Antibody variants against an archaeal ThiS family protein

Our target is a ThiS family protein from Archaea: MEIKVHYDFTQQELTGEMDIVELLEGSKLKELLQLIDAKIVKAGEDKNIDTTYKTTLVSGQLNGCVVFINGAAPEKLLEQELHDGDNIEFVYGFCGG

Our starting antibody Fv, numbered sequentially along its heavy (H:) and light (L:) chains: VH: EVQLVQSGAEVKKPGESLKISCKGSGYDIIFSLIGWVRQMPGKGLEWMGIIALFLESSRYSPSFQGQVTISADKSITTAYLQWSSLKASDTAMYYCARMGYRRDEGYGHWGQGTLVTVSS VL: DIVMTQTPLSSPVTLGQPASISCRSSQSLLDSDGTNLLYWLQQRPGQPPRLLIYEASNRFSGVPDRFSGSGAGTDFTLKISRVEAEDVGVYYCMQSSPKGTTFGGGTKVEIK

The predicted pose of the binder on its target:
Amino acid sequence: MEIKVHYDFTQQELTGEMDIVELLEGSKLKELLQLIDAKIVKAGEDKNIDTTYKTTLVSGQLNGCVVFINGAAPEKLLEQELHDGDNIEFVYGFCGG
Amino acid sequence: EVQLVQSGAEVKKPGESLKISCKGSGYDIIFSLIGWVRQMPGKGLEWMGIIALFLESSRYSPSFQGQVTISADKSITTAYLQWSSLKASDTAMYYCARMGYRRDEGYGHWGQGTLVTVSS
Amino acid sequence: DIVMTQTPLSSPVTLGQPASISCRSSQSLLDSDGTNLLYWLQQRPGQPPRLLIYEASNRFSGVPDRFSGSGAGTDFTLKISRVEAEDVGVYYCMQSSPKGTTFGGGTKVEIK
Repeated sequence: MEIKVHYDFTQQELTGEMDIVELLEGSKLKELLQLIDAKIVKAGEDKNIDTTYKTTLVSGQLNGCVVFINGAAPEKLLEQELHDGDNIEFVYGFCGG
Repeated sequence: EVQLVQSGAEVKKPGESLKISCKGSGYDIIFSLIGWVRQMPGKGLEWMGIIALFLESSRYSPSFQGQVTISADKSITTAYLQWSSLKASDTAMYYCARMGYRRDEGYGHWGQGTLVTVSS
Repeated sequence: DIVMTQTPLSSPVTLGQPASISCRSSQSLLDSDGTNLLYWLQQRPGQPPRLLIYEASNRFSGVPDRFSGSGAGTDFTLKISRVEAEDVGVYYCMQSSPKGTTFGGGTKVEIK
């Protein structure tokens, strides 16, 4: 399934404004965020940019990052199941921080 | 450039185990979905299942659920297809492919194939 | 599951003449954005499959313009305007969805 990701301004020098992420059917928000953080860290290593305050998770938990799924906060937080074509937004964010 | 390189041909007897591999290379291959496709001699293509390399999580076609194990080692960007007990009917060519819902990037990269022959 | 049905099973063609292959899906392949999620693969003898057409009508990189795809919804066609010796092989239509991938049964193109 394809998930559309709209990054927060603070992430965009590494990610651009949006990304399309491919996941297996039935994947959860937690799995998406793990993959996104790995992409952010890899991009930071390539550009020699510190990513401490740009990732979404610290020790498996949201690190002040605000996440919307199709314009709504996830009711089940990290256990929220995702669906094909979902729009994820990191907006007004405290991602990484 | 994305490339998928599969392990070499195998000749086995019924009841033996086997694990074949598909090694990906390329900058973003780790974030890809890798699928396995079977082609029995003289037959068409059959989708077996798919794995997310980074997450090391897999899904199976209903026809292959419980028949094979699909796994990965993300540290070496490698997907695996494994049998615990081969049958003569497992004789086939097995392909890996970069799969996904992404329209213009999916299915454009295939491994060279691994021929598995199981004979008594 | 979405069933993909190809016709004909075999298409013997005189060199330089056109070939036409049909594919029918059991469900519409039209996505919400108006694109048809239908792919065509070529498998030359002894080789892995190769992508020819994506989204029903777009040629993949490096595919000659004698290959064209058309159709929508449940009915799709691959055409080879002038068959060349290198076009011998088996052609498959394919759909992919979050629930899995299914292939047509294949159409063998051969020079008669």

Every structure and effect here comes from computational prediction, and none from measurement.

1. We begin with H:S58W and H:R102K, and the predicted effect on binding is neutral. In CDR-H2, tryptophan only grazes the target's Leu24, as serine does (target residues carry no prefix). In CDR-H3, lysine keeps the arginine's packing and backbone hydrogen bond with Glu2, but gives up the salt bridge and the contact with Ile20. Those losses appear affordable, and the starting design remains the current lead.

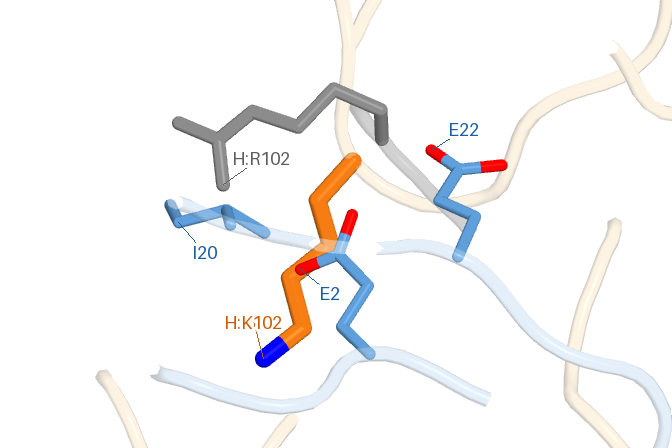
H:R102K is shown near Glu2, Ile20 and Glu22, with the old side chain gray, the new one orange and target residues blue. In every panel, a dashed line is a polar contact in that particular model; the text counts only contacts that most of the models share.

2. Next come H:M99K and L:D33F, which seem to enhance predicted affinity. H:Met99 in CDR-H3 hardly reaches Glu22, whereas lysine lies against it and forms a salt bridge. In CDR-L1, an aspartate with no steady partner becomes a phenylalanine resting on the strand residues Glu2, Lys4 and Ile20. Either the charge pair or the added packing could explain the gain, which comes even though L:Asp31 now sits near the like charge of Glu2. Both swaps go forward in the current lead.

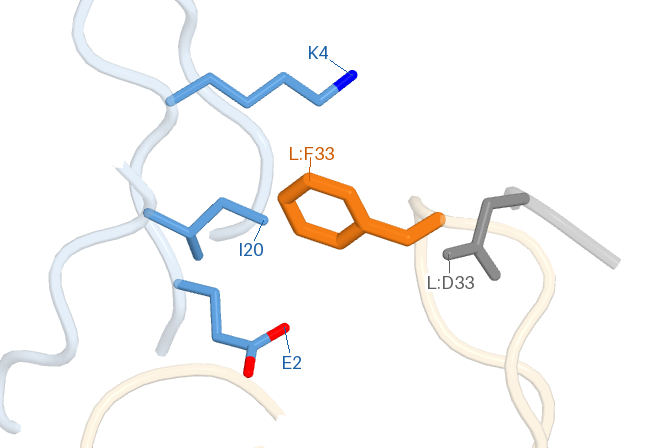
L:D33F is shown with Glu2, Lys4 and Ile20, the earlier binder laid onto the variant's pose.

3. Our calculations indicate that H:S58L with L:P98Y disfavors complex formation. Leucine still only brushes Leu24, and the CDR-L3 tyrosine meets Met1 and Asp84 just as proline does. Elsewhere, though, H:Ile50 and H:Ala52 lose their hold on Leu24, and H:Arg102 comes near the positive Lys39. That suggests a shift in how the binder sits, and we keep neither swap.

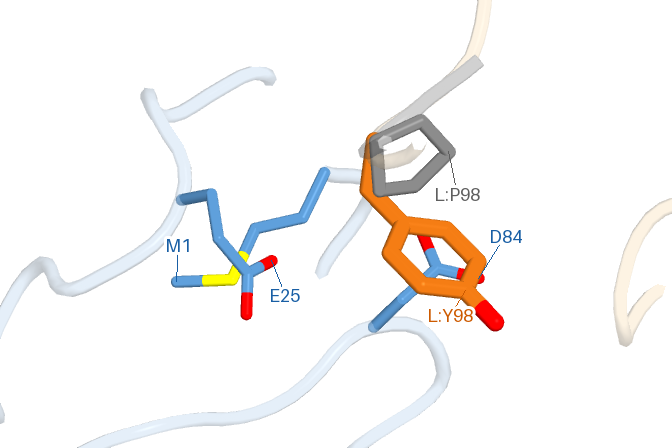
L:P98Y is shown with Met1, Glu25 and Asp84.

4. Now take H:F31Y with H:R103S: a large predicted regression from the current lead. H:Phe31 in CDR-H1 lies along the target's helix, against Leu35, Ala38, Lys39 and Lys42. Tyrosine retains only Leu35 and Lys39, and nearby H:Tyr27 loses Lys42 and its hydrogen bond to Asp46. Perhaps the added hydroxyl fits poorly here. But the CDR-H3 serine also reduces a salt bridge with Glu2 to a hydrogen bond, so the blame may be shared. Both are dropped.

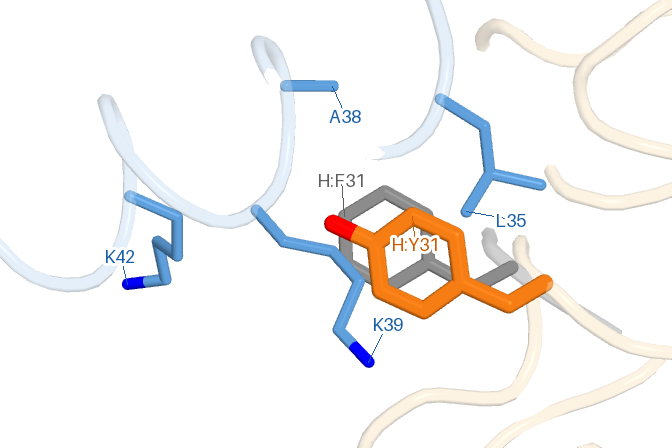
H:F31Y is shown with Leu35, Ala38, Lys39 and Lys42.

5. We evaluate H:A52V with H:R59Y, and the computed call is strongly unfavorable. In the current lead, both CDR-H2 residues press against Leu24 in a target loop, and the arginine hydrogen-bonds to the backbone of Glu25. The variant cannot be placed reliably, so we have no new contacts to read. Valine might crowd Leu24, or tyrosine might miss that backbone bond. The current lead stands.

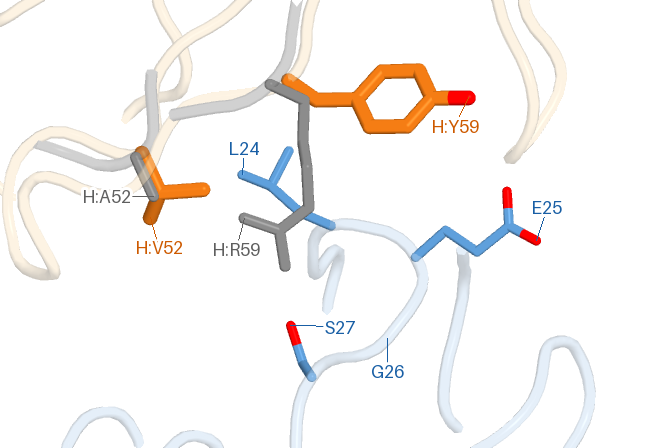
H:R59Y and H:A52V are shown with Leu24, Glu25, Gly26 and Ser27.

6. Together, H:F31W and L:D31R seem to diminish modelled affinity. The CDR-L1 arginine replaces a like-charge encounter with salt bridges to Glu2 and Asp84, and tryptophan keeps the phenylalanine's partners on the helix. Yet H:Tyr27 again lets go of Lys42 and Asp46, and L:Phe33 leaves Ile20. The bulkier residues may displace their neighbors enough to outweigh the new charge pairs. Neither goes forward.

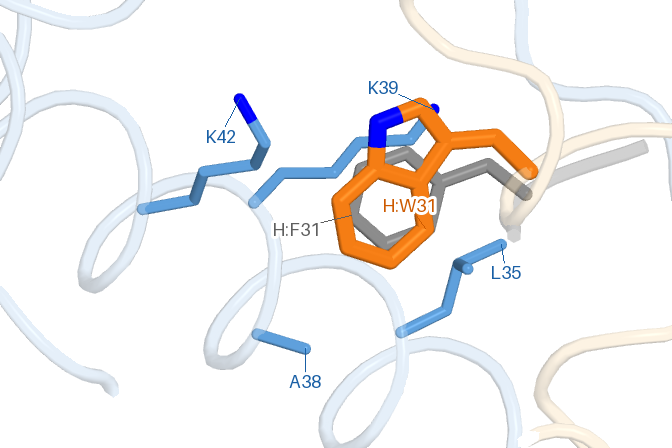
H:F31W is shown with Leu35, Ala38, Lys39 and Lys42.

7. For H:F31Q with H:L55K, our calculations indicate that complex formation is heavily disfavored. The original residues both rest on the helix, H:Phe31 between Leu35 and Lys42, and H:Leu55 of CDR-H2 against Glu31. With polar replacements, no dependable binding arrangement emerges, even though lysine could in principle pair with Glu31. Lost hydrophobic packing is a plausible cause, and we set both aside.

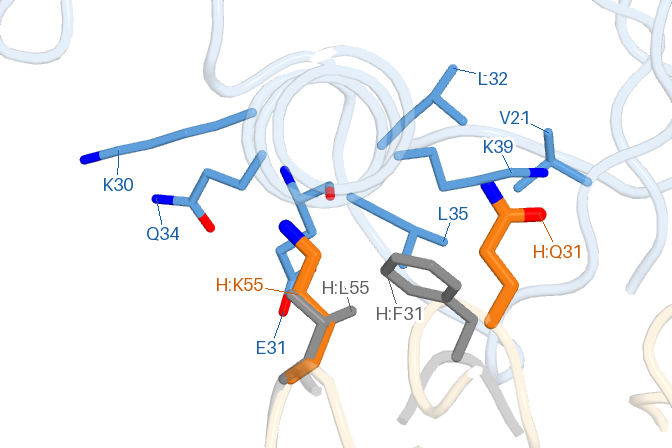
H:F31Q and H:L55K are shown near Glu31, Gln34, Leu35 and Lys39, the variant laid onto the earlier design's pose.

8. This step is H:R102Q with L:S32N: essentially no predicted change from the current lead. Glutamine trades the arginine's contact with Ile20 for hydrogen bonds to Asp19 and Lys39. The CDR-L1 asparagine preserves the serine's hydrogen bond to Asp84 and reaches Gly85. Elsewhere contacts come and go, with H:Asp28 meeting Lys42 and H:Leu33 leaving Leu24, for example. Gains and losses apparently cancel, and neither swap is kept.

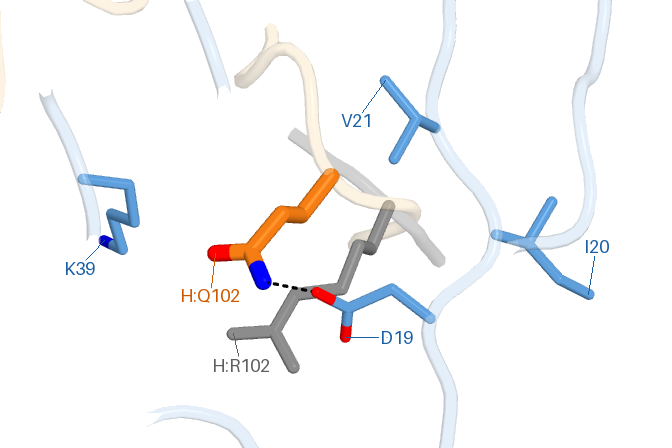
H:R102Q is shown with Asp19, Ile20, Val21 and Lys39, the earlier binder laid onto the variant's pose.

9. We assess H:S57L with L:F33Y, and the prediction for binding is unfavorable. Where serine only skims Leu24, leucine gives CDR-H2 a new contact with Glu31. The light-chain tyrosine, however, keeps Lys4 while losing Glu2 and Ile20. A hydroxyl may disturb the ring's seat on these strands, although this pair cannot isolate that effect. We stay with the current lead.

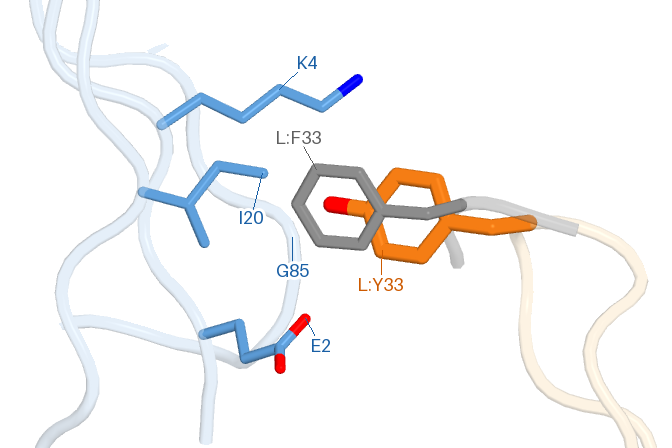
L:F33Y is shown with Glu2, Lys4, Ile20 and Gly85.

10. The swaps H:Y101R and L:D31N seem to leave predicted affinity intact. In CDR-H3, the tyrosine's packing against Lys39 gives way to an arginine salt bridge with Asp19. Asparagine removes the negative charge beside Glu2 and hydrogen-bonds to it instead. Both look chemically sensible, so the contacts do not readily explain the lack of gain. Neither is adopted.

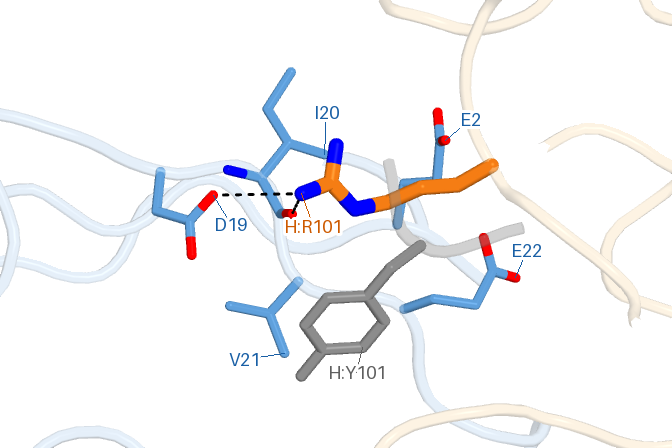
H:Y101R is shown near Glu2, Asp19, Ile20 and Glu22, the earlier binder laid onto the variant's pose.

11. With H:K99D and H:Y101F, the calculations point to less favorable complex formation. Aspartate gives up the lysine's salt bridge and scarcely meets Glu22, whose charge it shares. Phenylalanine moves from Lys39 to Met1 and Glu2, making a backbone hydrogen bond to Glu22, while L:Phe33 loses Glu2 and Ile20. The charge reversal is a likely contributor, though the rearrangement could matter too. Both swaps are discarded.

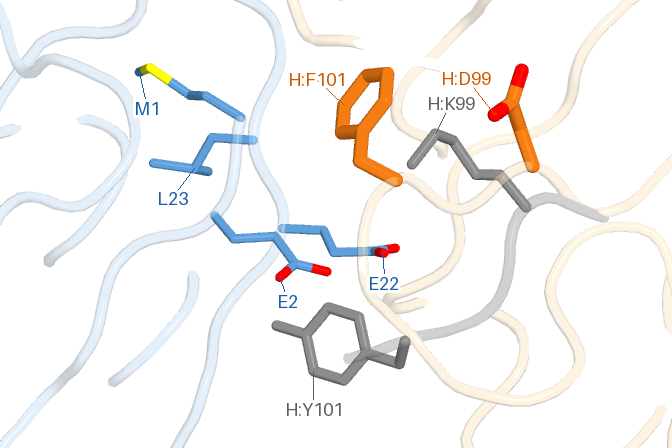
H:Y101F and H:K99D are shown with Met1, Glu2, Glu22 and Leu23, the earlier binder laid onto the variant's pose.

12. Now L:D31G with L:L37R: a predicted improvement on the current lead. Both sit in CDR-L1. Glycine makes no lasting contact but removes the acid next to Glu2. Arginine, replacing a leucine with no steady partner, forms salt bridges with Glu2 and Asp84, and L:Phe33 extends its packing to Ile3 and Gly85. The loop probably now complements this acidic patch better, and we carry both swaps forward.

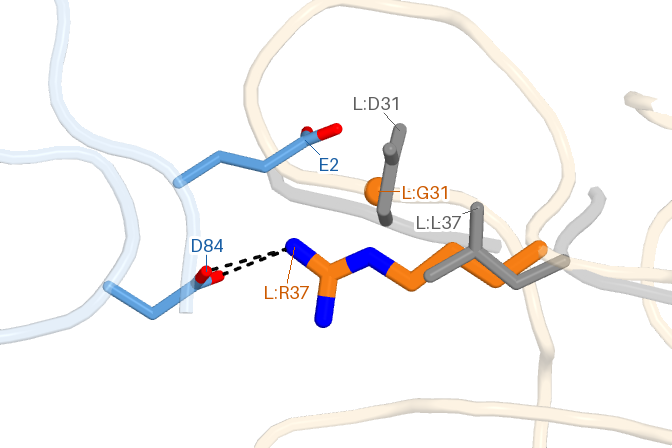
L:L37R and L:D31G are shown with Glu2 and Asp84.

13. We evaluate H:A52L with H:L55R, and the computed verdict is strongly unfavorable. In the current lead, the small alanine sits against Leu24 and the leucine against Glu31, but the variant's position on the target is too uncertain to interpret. Enlarging H:Ala52 echoes step 5, and putting a charge at H:Leu55 echoes step 7. Either could be responsible, and we take neither.

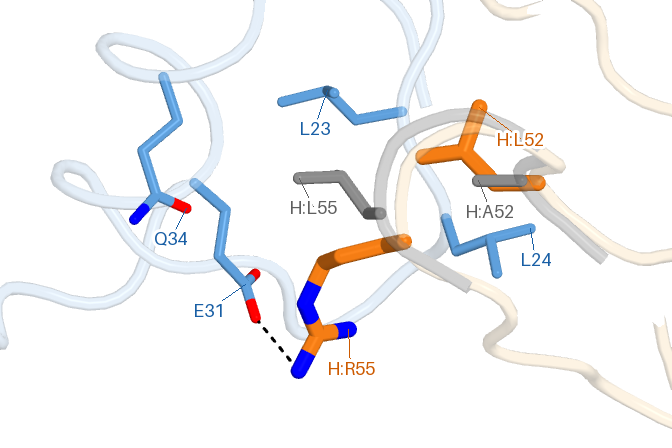
H:L55R and H:A52L are shown with Leu23, Leu24, Glu31 and Gln34.

14. Pairing H:F54M with H:R103L seems to lower expected affinity. The CDR-H2 methionine reaches the same helix residues as phenylalanine, namely Gln34, Leu35 and Ala38. In CDR-H3, leucine keeps the arginine's contact with Ile20 but loses Glu2. A flexible chain may cover the helix less well than a ring, or the positive charge may be missed. The current lead is unchanged.

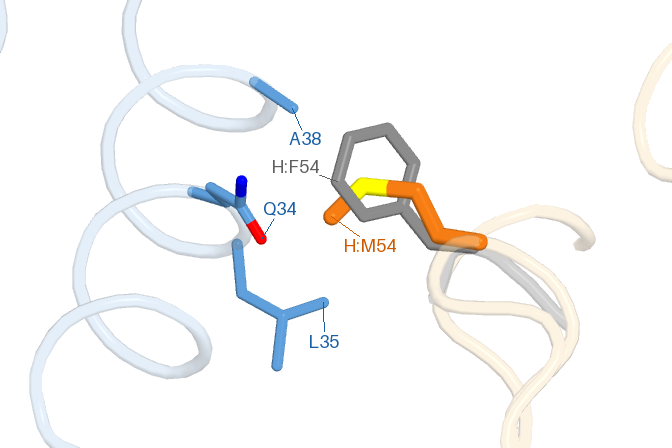
H:F54M is shown with Gln34, Leu35 and Ala38.

15. Our calculations indicate that H:F31Y with L:R37D greatly disfavors the complex. As in step 4, tyrosine loses Ala38 and Lys42, and the hydrogen bond from H:Tyr27 to Asp46 disappears. Aspartate, meanwhile, forfeits the arginine's salt bridges to Glu2 and Asp84 and finds no stable partner. The helix and the acidic patch probably both suffer, and we leave these swaps behind.

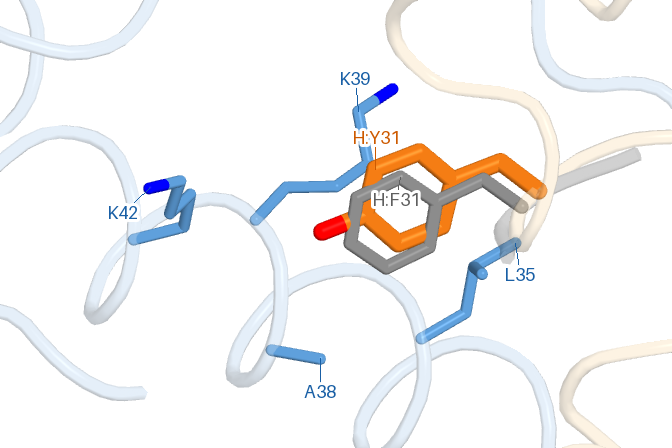
H:F31Y is shown beside Leu35, Ala38, Lys39 and Lys42.

16. Here we have H:Y101S with L:G100Q: a computed gain over the current lead. Serine gives up the tyrosine's contact with Lys39 and only brushes Ile20. The CDR-L3 glutamine, like the glycine before it, has no steady contact, though its neighbor L:Lys99 now rests against Glu25. The contacts at the swapped positions do not explain the result, which may reflect loop shape. Both swaps join the current lead.

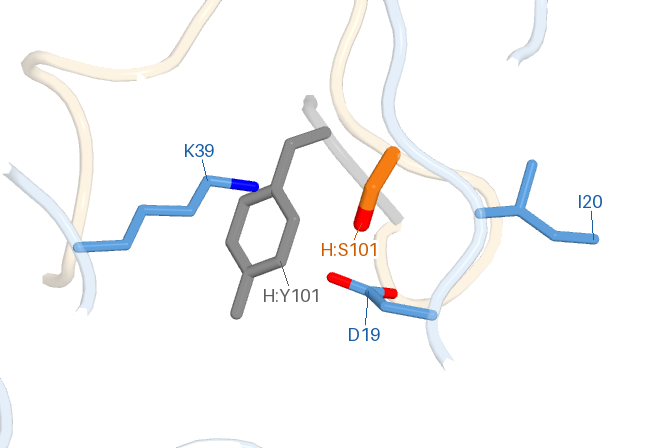
H:Y101S is shown with Asp19, Ile20 and Lys39.

17. We assess H:A52G with H:R103G, and the predicted call is neutral. Without alanine's methyl group, the contact with Leu24 becomes marginal. H:Arg103 has no steady partner in the current lead, and its glycine replacement only skims Glu2. Meanwhile H:Ser101 gains a backbone-to-backbone hydrogen bond with Glu22 and a hydrogen bond to Lys39, perhaps offsetting the lost packing. Neither swap is retained.

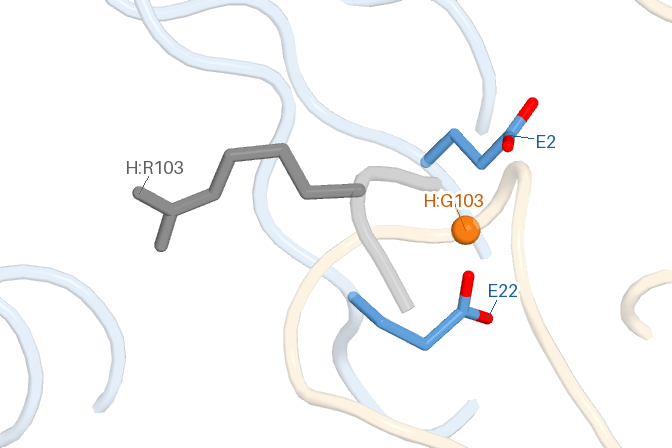
H:R103G is shown with Glu2 and Glu22, the earlier binder laid onto the variant's pose.

The best design in the series is the one from step 16, predicted to be far better than the start and to have a confidently modelled interface. It carries H:M99K, H:Y101S, L:D31G, L:D33F, L:L37R and L:G100Q.

Here is its sequence: VH: EVQLVQSGAEVKKPGESLKISCKGSGYDIIFSLIGWVRQMPGKGLEWMGIIALFLESSRYSPSFQGQVTISADKSITTAYLQWSSLKASDTAMYYCARKGSRRDEGYGHWGQGTLVTVSS VL: DIVMTQTPLSSPVTLGQPASISCRSSQSLLGSFGTNRLYWLQQRPGQPPRLLIYEASNRFSGVPDRFSGSGAGTDFTLKISRVEAEDVGVYYCMQSSPKQTTFGGGTKVEIK

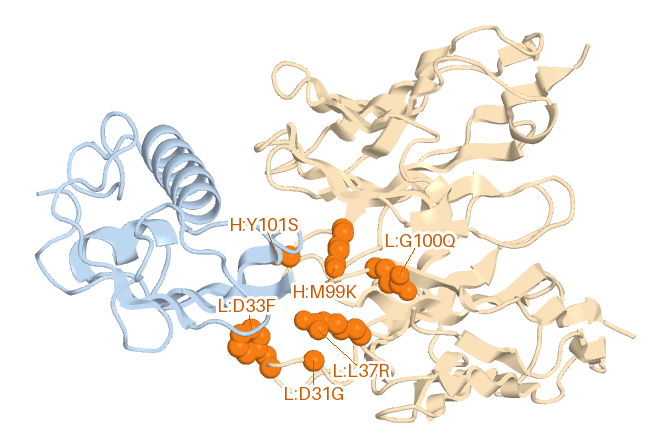
The whole final complex is shown with the target pale blue, the binder pale orange and the side chains that differ from the start as orange spheres.

So what does this target want from a binder? Because the swaps come in pairs, each preference is an inference. On the helix, the predictions favor hydrophobic side chains: H:Phe31 and H:Phe54 around Leu35 and Ala38, and H:Leu55 beside Glu31. Around Leu24, they favor close packing from H:Leu33, H:Ile50 and a small residue like H:Ala52, with H:Arg59 reaching the backbone of Glu25.

At the acidic sites, they favor well-placed positive charges, H:Lys99 for Glu22 and L:Arg37 for Glu2 and Asp84, with L:Gly31 in place of a nearby acid. L:Phe33 covers the strands, L:Ser32 hydrogen-bonds to Asp84, and L:Pro98 rests on Met1 and Asp84. H:Arg102 appears more tolerant of change.

The predictions argue against replacing those phenylalanines, even with a close relative like tyrosine, and against enlarging H:Ala52, charging H:Leu55 or facing the target's acids with more acid. They also suggest that a new salt bridge is no guarantee of a gain, and is most promising when the packing around it survives.